# A nanobody against Planococcus dUTP diphosphatase, edit by edit

The target was dUTP diphosphatase from Planococcus: MELSALFEKQQQLEAEIERNHPVRPGENRLKKQLLALIVELAEAANDWRGFKYWSVDQEAKETLLEEYCDVLHLFLAIGLRIGKTELPEGFVMLASEDVEDCLLDIFEEVPQIEWSSYCWNFSFYRFLELGDLLGFNWEQISDAYMAKHEINWQRQEAGY

The starting binder was a nanobody (VHH) of 125 residues: DVQLVESGGGLVNPGGSLRLSCAASGRISDRTTMGWFRQAPGKEREFVVAIYRRLARYDAVSLEGRFTISRDNAKNTVYLQINSLRPEDTAVYYCASGSDPDLDDAVYEEEWDYWGQGTLVTVSS

Modelled complex:
């Protein structure tokens, strides 16, 4: 499944969310989405477990892919809010094999999206690299995204 | 207050390689956007590549993976590795820096704040 198809699916969900929960006067919904992304990224890091130097158990949890996809949903939602619906050609993330540096870069850059939409491009490219570093292929990621999308869609239809 | 000094240019045979360096003096951060342009004889200056932190944007397919940018933040230096040199790569190569992390607009010269004096690359025929 191509990334453009995921954006289309996310757009349908965002429209339904907006219908059920309209943005109120004075609300900064982008800031709320950025905070939600940071929280979900922290949950993914907790499932990864590799930074827990104090623990004898540093193996990733089986739920890591699901947590990764929760972050993906928010990246797509934020992208749509700021007018991003694709990744331009010609961009290359310079090689990195350090999951901790990858996570820290994303944590640092995501808050800056409020002030510069390009920070979304950097953050999202870095996040896609994180998926590769965690050992996920695109088929796994897109399948997990679609499973979660269906759950999120049903919640909106039920009045959530 | 940023000064940019390019080096590493010279005369090379076709098929050869060069590594250009751009050393920044003055205050820059890892969030400073750095880039390379080139100007062939009788042509307008054209965009080659820009980098913001670890994300690079290369010009069009015409570079075909022969150009590689890298960054050494500890030395405030950006490098351009040019492999498989061709006569059409003959140009003055300019380093530039900017404050805007938006690489979508990096192709436009007016988006850059500071420029180096350039380093000449000549590929013999």
């Amino acid at each position: 499944m191509e990334l453009s198809a995921l954006f289309e699916k996310q757009q349908q969900l965002e429209a339904e969310i907006e219908r059920n929960h309209p943005v109120r006067p004075g609300e900064n919904r982008l800031k709320k989405q950025l905070l939600a992304l940071i929280v979900e990224l922290a949950e993914a890091a907790n499932d990864w477990r590799g930074f827990k130097y104090w623990s004898v158990d540093q193996e990733a949890k089986e739920t890591l892919l699901e947590e990764y996809c929760d972050v993906l949903h928010l990246f797509l939602a934020i992208g749509l809010r700021i007018g991003k619906t694709e990744l331009p050609e010609g961009f290359v993330m310079l090689a990195s094999e350090d999951v901790e540096d990858c996570l820290l870069d994303i944590f640092e850059e995501v808050p800056q999206i409020e002030w510069s939409s390009y920070c979304w491009n950097f953050s999202f490219y870095r996040f896609l690299e994180l998926g590769d570093l965690l050992g996920f292929n695109w088929e796994q990621i897109s399948d997990a995204y679609m499973a979660k999308h269906e759950i999120n869609w049903q919640r909106q239809e039920a009045g959530y | 207050d940023v000064q940019l000094v390019e080096s590493g240019g010279g005369l090379v045979n076709p098929g050869g390689s060069l590594r250009l360096s751009c050393a920044a003096s003055g205050r820059i951060s890892d969030r400073t956007t750095m880039g390379w342009f080139r100007q062939a004889p009788g042509k307008e200056r054209e965009f080659v590549v820009a980098i913001y932190r670890r994300l690079a944007r290369y010009d069009a397919v015409s570079l075909e993976g022969r150009f590689t940018i890298s960054r050494d933040n500890a030395k405030n230096t950006v490098y351009l590795q040019i492999n498989s040199l061709r006569p059409e790569d003959t140009a003055v190569y300019y380093c530039a820096s900017g404050s805007d992390p938006d690489l979508d607009d990096a192709v436009y010269e007016e988006e850059w704040d500071y420029w180096g004096q350039g380093t000449l690359v000549t590929v013999s025929s």

Residues are numbered sequentially along each chain, not by an antibody scheme. Every structure and outcome here came from computer prediction, and none was measured.

The site combined an exposed strand, a largely aromatic patch and an acidic helix face. The binder's second recognition loop, CDR2, made backbone hydrogen bonds to the target's Gly90, Val92 and Leu94, and set its Leu55 among the target's Phe91, Met93, Tyr118, Phe122 and Tyr125. Binder residues Arg31 and Arg53 faced the target's acidic cluster of Asp105, Glu108 and Glu109.

## The CDR3 flank

The first step, L103Y in CDR3, gave a poorer predicted binder than the start. Leu103 had rested against the target's Phe91 and Tyr118, and tyrosine kept those partners while also reaching Asn121. The contacts did not explain the decline, a reminder that touching more of the target need not help.

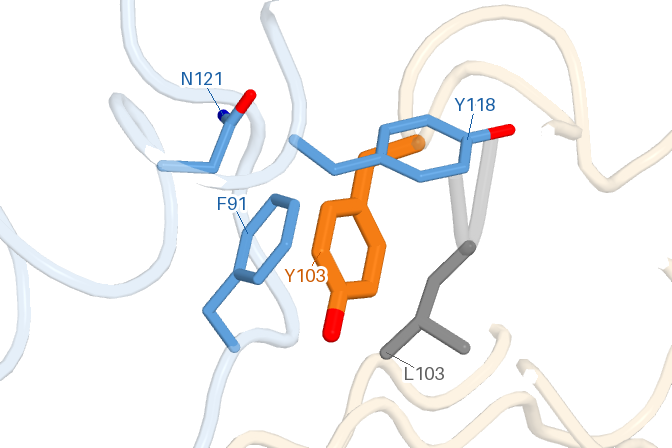
The L103Y edit beside target Phe91, Tyr118 and Asn121, with the old side chain gray, the new one orange and target residues blue. Throughout, dashed lines are the polar contacts of just the one model drawn; a bond that most other predictions lack is treated as absent in the text.

Next came D100P in the same loop, with an essentially neutral predicted effect. Proline removes a charge and restricts the backbone, but neither residue made lasting contact with the target. Binder Arg54 picked up interactions with target Leu94 and Ser96 to no evident benefit, and the starting design remained the running best.

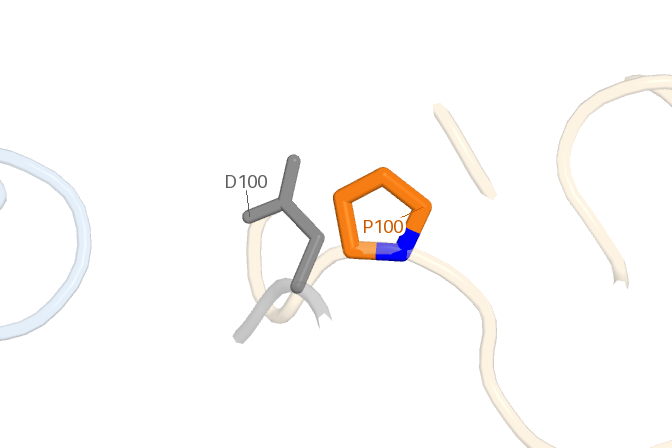
The D100P edit, with no target residue near enough to be drawn.

## CDR2 and the aromatic patch

For L55W, the predicted effect was strongly negative. Leucine had nestled between the target's Met93 and the surrounding aromatic rings, whereas the tryptophan variant could not be placed reliably on the target. The bulky indole may have been too large for this pocket, though there were no trustworthy new contacts to confirm it.

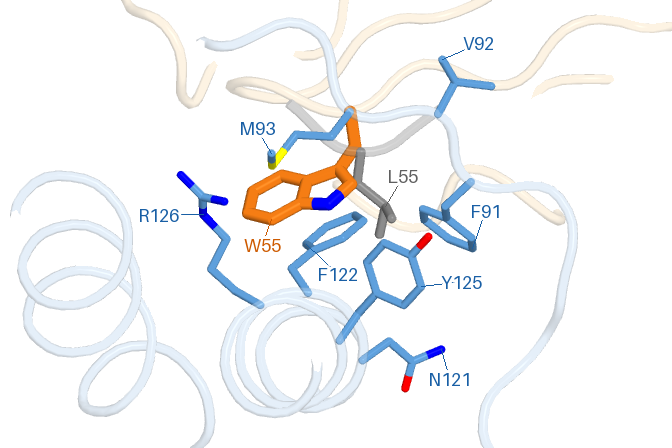
The L55W edit among target residues including Phe91, Met93, Phe122 and Tyr125.

One position earlier, R54F produced a better predicted binder, which became the running best. Arg54 had held its positive charge close to the target's Arg126. Phenylalanine preserved the backbone hydrogen bond to target Leu94 and lay against Ala95 and Phe122, although binder Ile51 loosened its contact with Leu94. Relief of charge repulsion, together with new nonpolar packing, plausibly accounted for the gain.

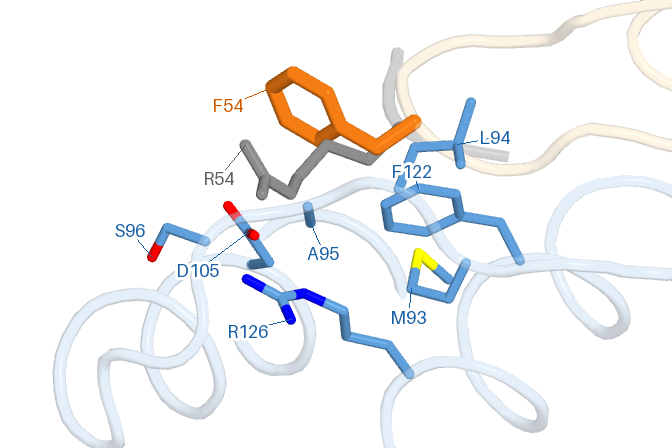
The R54F edit with nearby target residues, including Leu94, Ala95, Phe122 and Arg126.

## Charged contacts in CDR3 and CDR1

On this new background, D102E in CDR3 had a negative predicted effect. In the running best, Asp102 formed a salt bridge with target Lys84 and leaned on Tyr118. Glutamate only grazed the target's Ser117 and Tyr118. Since the charge was unchanged, the extra methylene group probably put the carboxylate out of position.

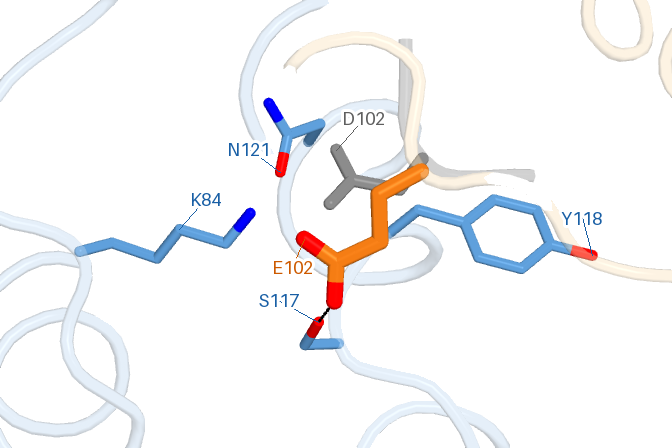
The D102E edit near target Lys84, Ser117, Tyr118 and Asn121.

In CDR1, R31Q made a much poorer predicted binder. Arginine had formed salt bridges with the target's Glu108 and Glu109, while neutral glutamine merely brushed Glu108. The bridges from binder Arg53 to target Asp105 and from binder Asp102 to target Lys84 also disappeared. New packing by binder Phe54 did not compensate, suggesting that positive charge opposite the acidic helix helped seat the whole interface.

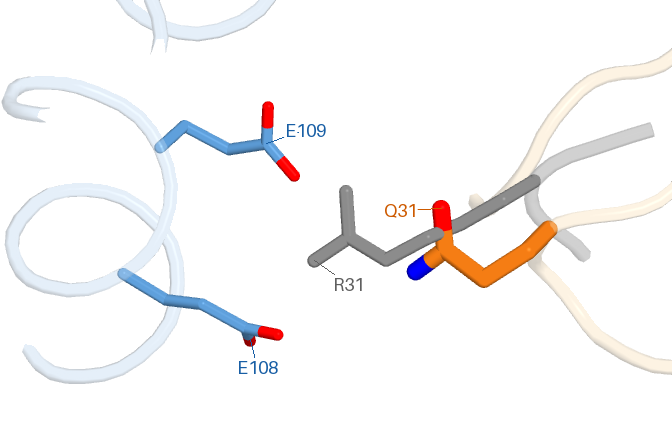
The R31Q edit opposite target Glu108 and Glu109.

## The pocket and its surroundings

The following step combined R31K with L55M, and the predicted effect was sharply negative. Lysine retained the salt bridge to target Glu108 but not the one to Glu109. Methionine still met the target's Phe91, Met93, Phe122 and Tyr125, but missed Asn121, which Leu55 touched in the running best. Lysine offers fewer hydrogen-bond donors than arginine, and methionine is more flexible than leucine, so either edit or both could have been responsible.

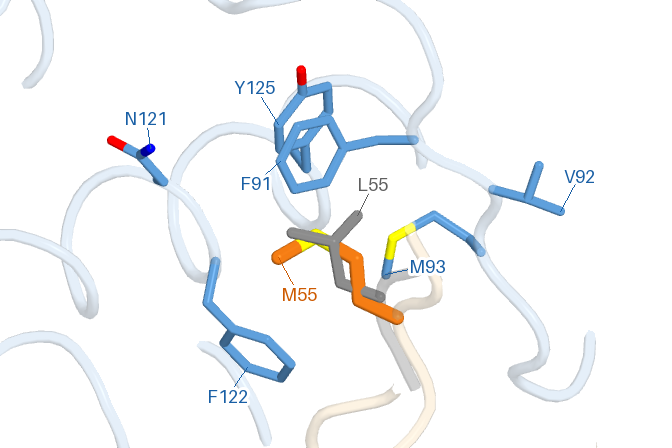
The L55M edit with target residues including Phe91, Met93, Asn121, Phe122 and Tyr125.

With L55Y, the design became a far poorer predicted binder. Tyrosine stayed against target Phe122 and Tyr125 and reached Val92, but gave up Phe91, Met93 and Asn121. Binder Tyr58 lost its backbone hydrogen bond to target Gly90, and the CDR3 salt bridges to target Lys84 broke. The larger ring seemed to disturb the binder's seating well beyond the pocket.

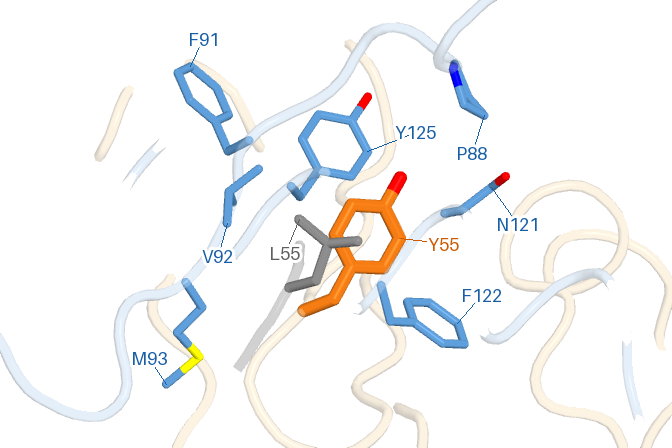
The L55Y edit alongside target residues including Phe91, Val92, Phe122 and Tyr125.

The edit L55A had a negative predicted effect, milder than that of the aromatic replacements. Alanine reached only the target's Met93 and Phe122, and the bond between binder Tyr58 and target Gly90 was again lost. Underfilling the pocket apparently cost less than crowding it, but leucine suited it better than either.

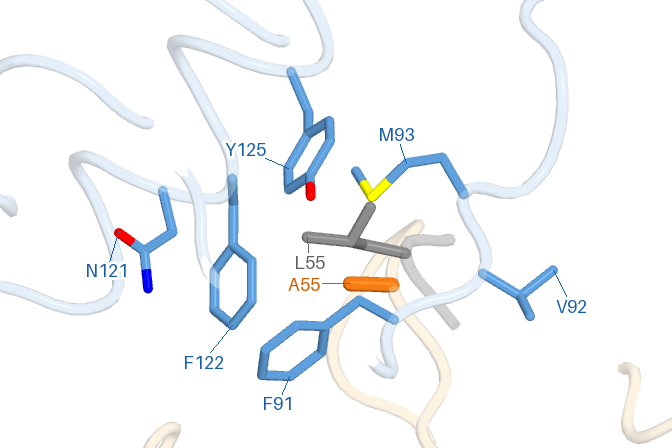
The L55A edit facing target Met93, Phe122 and their neighbors.

At the beginning of CDR2, I51T yielded a poorer predicted binder. Both isoleucine and the smaller, more polar threonine only skimmed target Leu94, so the local contacts offered little explanation. Farther away, binder Arg31 and Tyr52 lost their polar bonds to target Glu109, and binder Arg53 came off target Phe122. Ile51 may therefore have mattered by supporting the loop's shape.

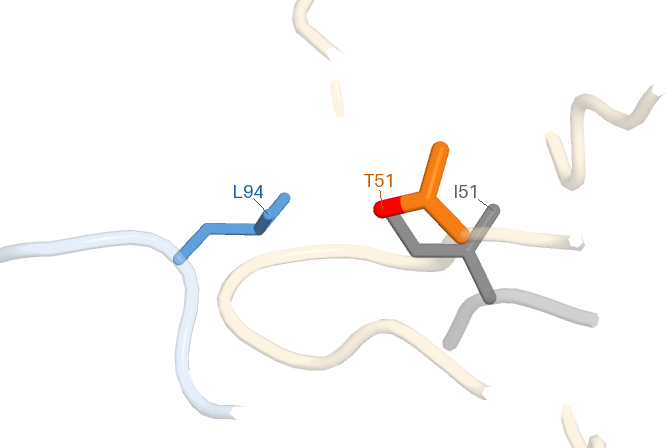
The I51T edit next to target Leu94.

## CDR3 around target Tyr118

Made together, L103Y and D104L had a positive predicted effect, and both joined R54F in the running best. Leu103 had touched target Phe91, whereas Tyr103 had no persistent partner. Asp104 had bonded to target Lys84 and Asn121, whereas Leu104 lay against Tyr118, a ring well suited to a nonpolar neighbor. New hydrogen bonds linked binder Asp102 to target Ser116 and the binder's own Asp105 to target Tyr118.

The gain came despite lost salt bridges from binder Arg31 to target Glu108 and from binder Asp102 to target Lys84, and despite binder Asp30 approaching the like-charged Glu108. The loop seemed to have found a different fit around Tyr118. L103Y alone had been unfavorable in the starting design, but D104L was never tested alone, so the credit belonged to the pair.

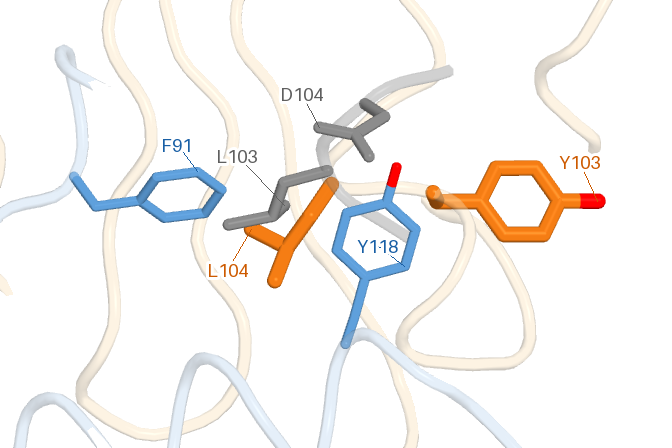
The D104L and L103Y edits near target Phe91 and Tyr118, with the old binder laid onto the new pose.

## CDR2 between the acidic helix and the pocket

Against this running best, R53Y was a much poorer predicted binder. Arg53 had made salt bridges with the target's Asp105, Glu108 and Glu109 while resting on Phe122. Tyrosine stayed in touch with all of them, including a hydrogen bond to Glu108, but brought no charge. Occupying the same space was apparently no substitute for complementing the acidic cluster, even though binder Arg31 regained its bridge to Glu108.

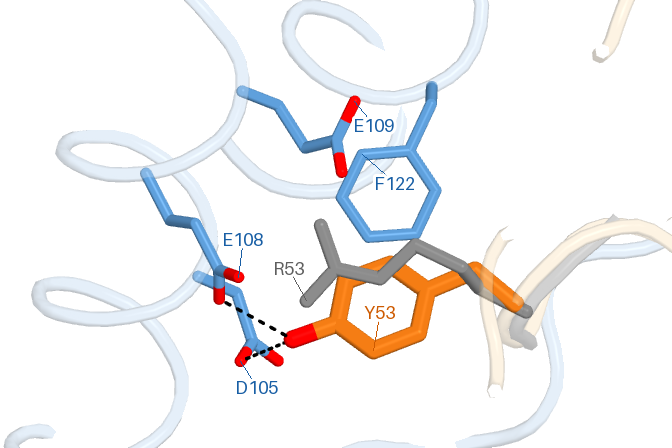
The R53Y edit facing target Asp105, Glu108, Glu109 and Phe122.

Pairing R53S with F54R had a large negative predicted effect. Serine kept only the contact with target Phe122. The restored Arg54 bridged to target Asp105 and kept the backbone bond to Leu94, but again sat near Arg126, while binder Leu104 slipped off target Tyr118. Shifting the positive charge along by one residue thus did not reproduce the old network, although the share of each edit could not be separated.

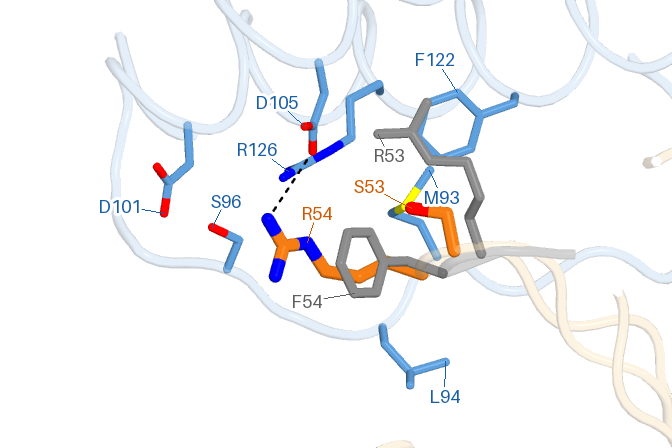
The F54R and R53S edits with target residues including Leu94, Asp105, Phe122 and Arg126.

The L55D step gave a far poorer predicted binder. Where leucine had filled the pocket beside target Phe91, Met93, Phe122 and Tyr125, aspartate left the modelled complex without a dependable arrangement. A likely reason was the cost of stripping water from a carboxylate to bury it among nonpolar groups.

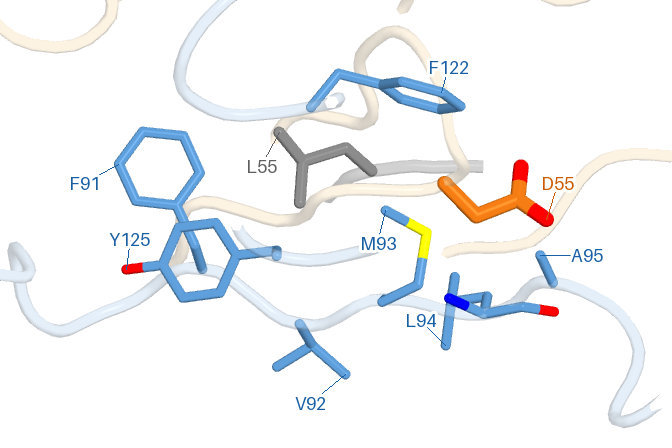
The L55D variant laid onto the earlier design's pose, with target residues including Phe91, Met93, Phe122 and Tyr125.

## Along the target strand

For Y58L in CDR2 the predicted effect was positive, and the edit was carried into the running best. Like tyrosine, leucine made a backbone hydrogen bond with target Gly90 and sat against Val92. A smaller aliphatic side chain might have fitted the valine more comfortably, but the unchanged contacts did not account for the improvement.

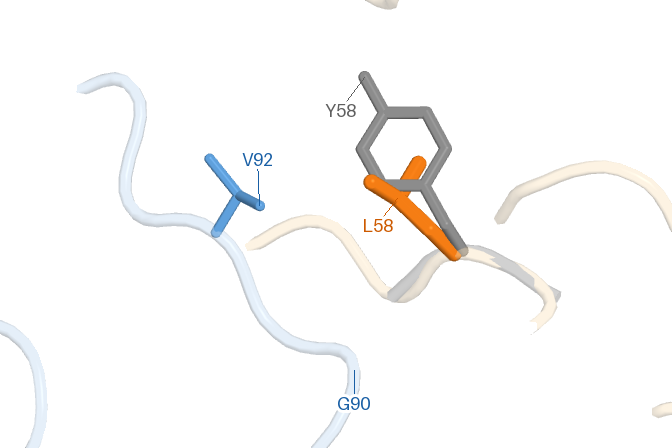
The Y58L edit beside target Gly90 and Val92.

The edit F54L left predicted binding about the same, so Phe54 stayed. Leucine kept both the backbone bond and the packing at target Leu94, and traded Phe122 for Arg126, while binder Pro101 lost touch with target Cys119. Read alongside R54F, this suggested that an uncharged, nonpolar side chain mattered more here than an aromatic ring.

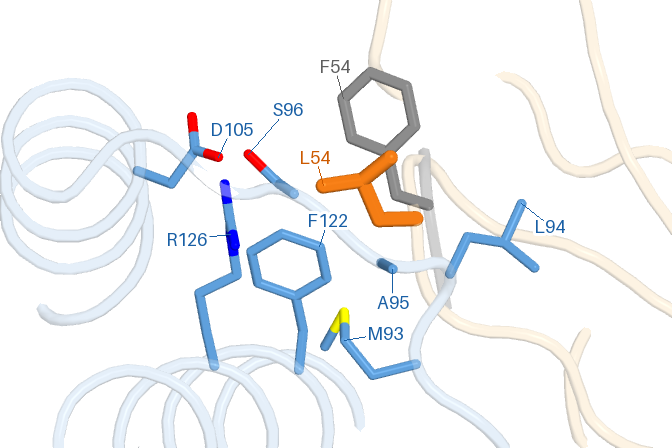
The F54L edit with target residues including Leu94, Phe122 and Arg126.

## The interface as a whole

The best design overall carried R54F, Y58L, L103Y and D104L. It was a far better predicted binder than the start, and its interface was modelled with confidence.

Its sequence was: DVQLVESGGGLVNPGGSLRLSCAASGRISDRTTMGWFRQAPGKEREFVVAIYRFLARLDAVSLEGRFTISRDNAKNTVYLQINSLRPEDTAVYYCASGSDPDYLDAVYEEEWDYWGQGTLVTVSS

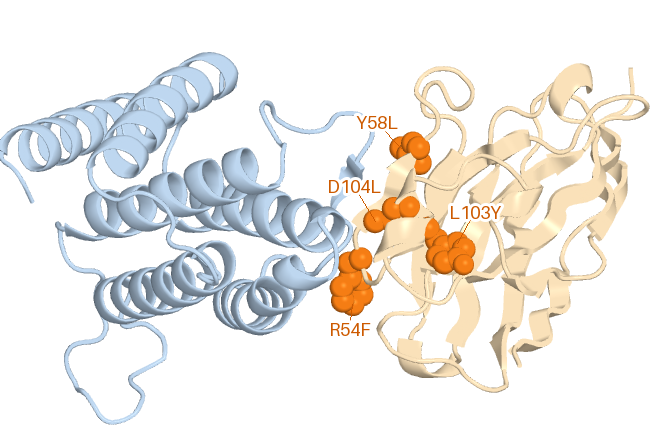
The whole final complex, with the target pale blue, the binder pale orange and the side chains that differ from the start as orange spheres.

The predictions favored an interface carried by CDR2, with the backbone of binder positions 54, 56 and 58 bonded to target Leu94, Val92 and Gly90. Position 55 called for leucine in the aromatic pocket, since larger, smaller and charged replacements all fared worse. Position 54 did well with phenylalanine or leucine, position 58 preferred leucine to tyrosine, and position 51 preferred isoleucine to threonine.

Opposite the acidic helix, the predictions favored arginine at binder positions 53 and 31, although in the final model Arg31 engaged target Gln112 instead of the glutamates. In CDR3, they favored aspartate over glutamate at 102, and Tyr103 with Leu104 as a pair, the leucine lying on target Phe91 and Tyr118. The main things to avoid, by these predictions, were crowding or charging the Leu55 pocket, removing positive charge from opposite the acidic helix, and placing it beside target Arg126.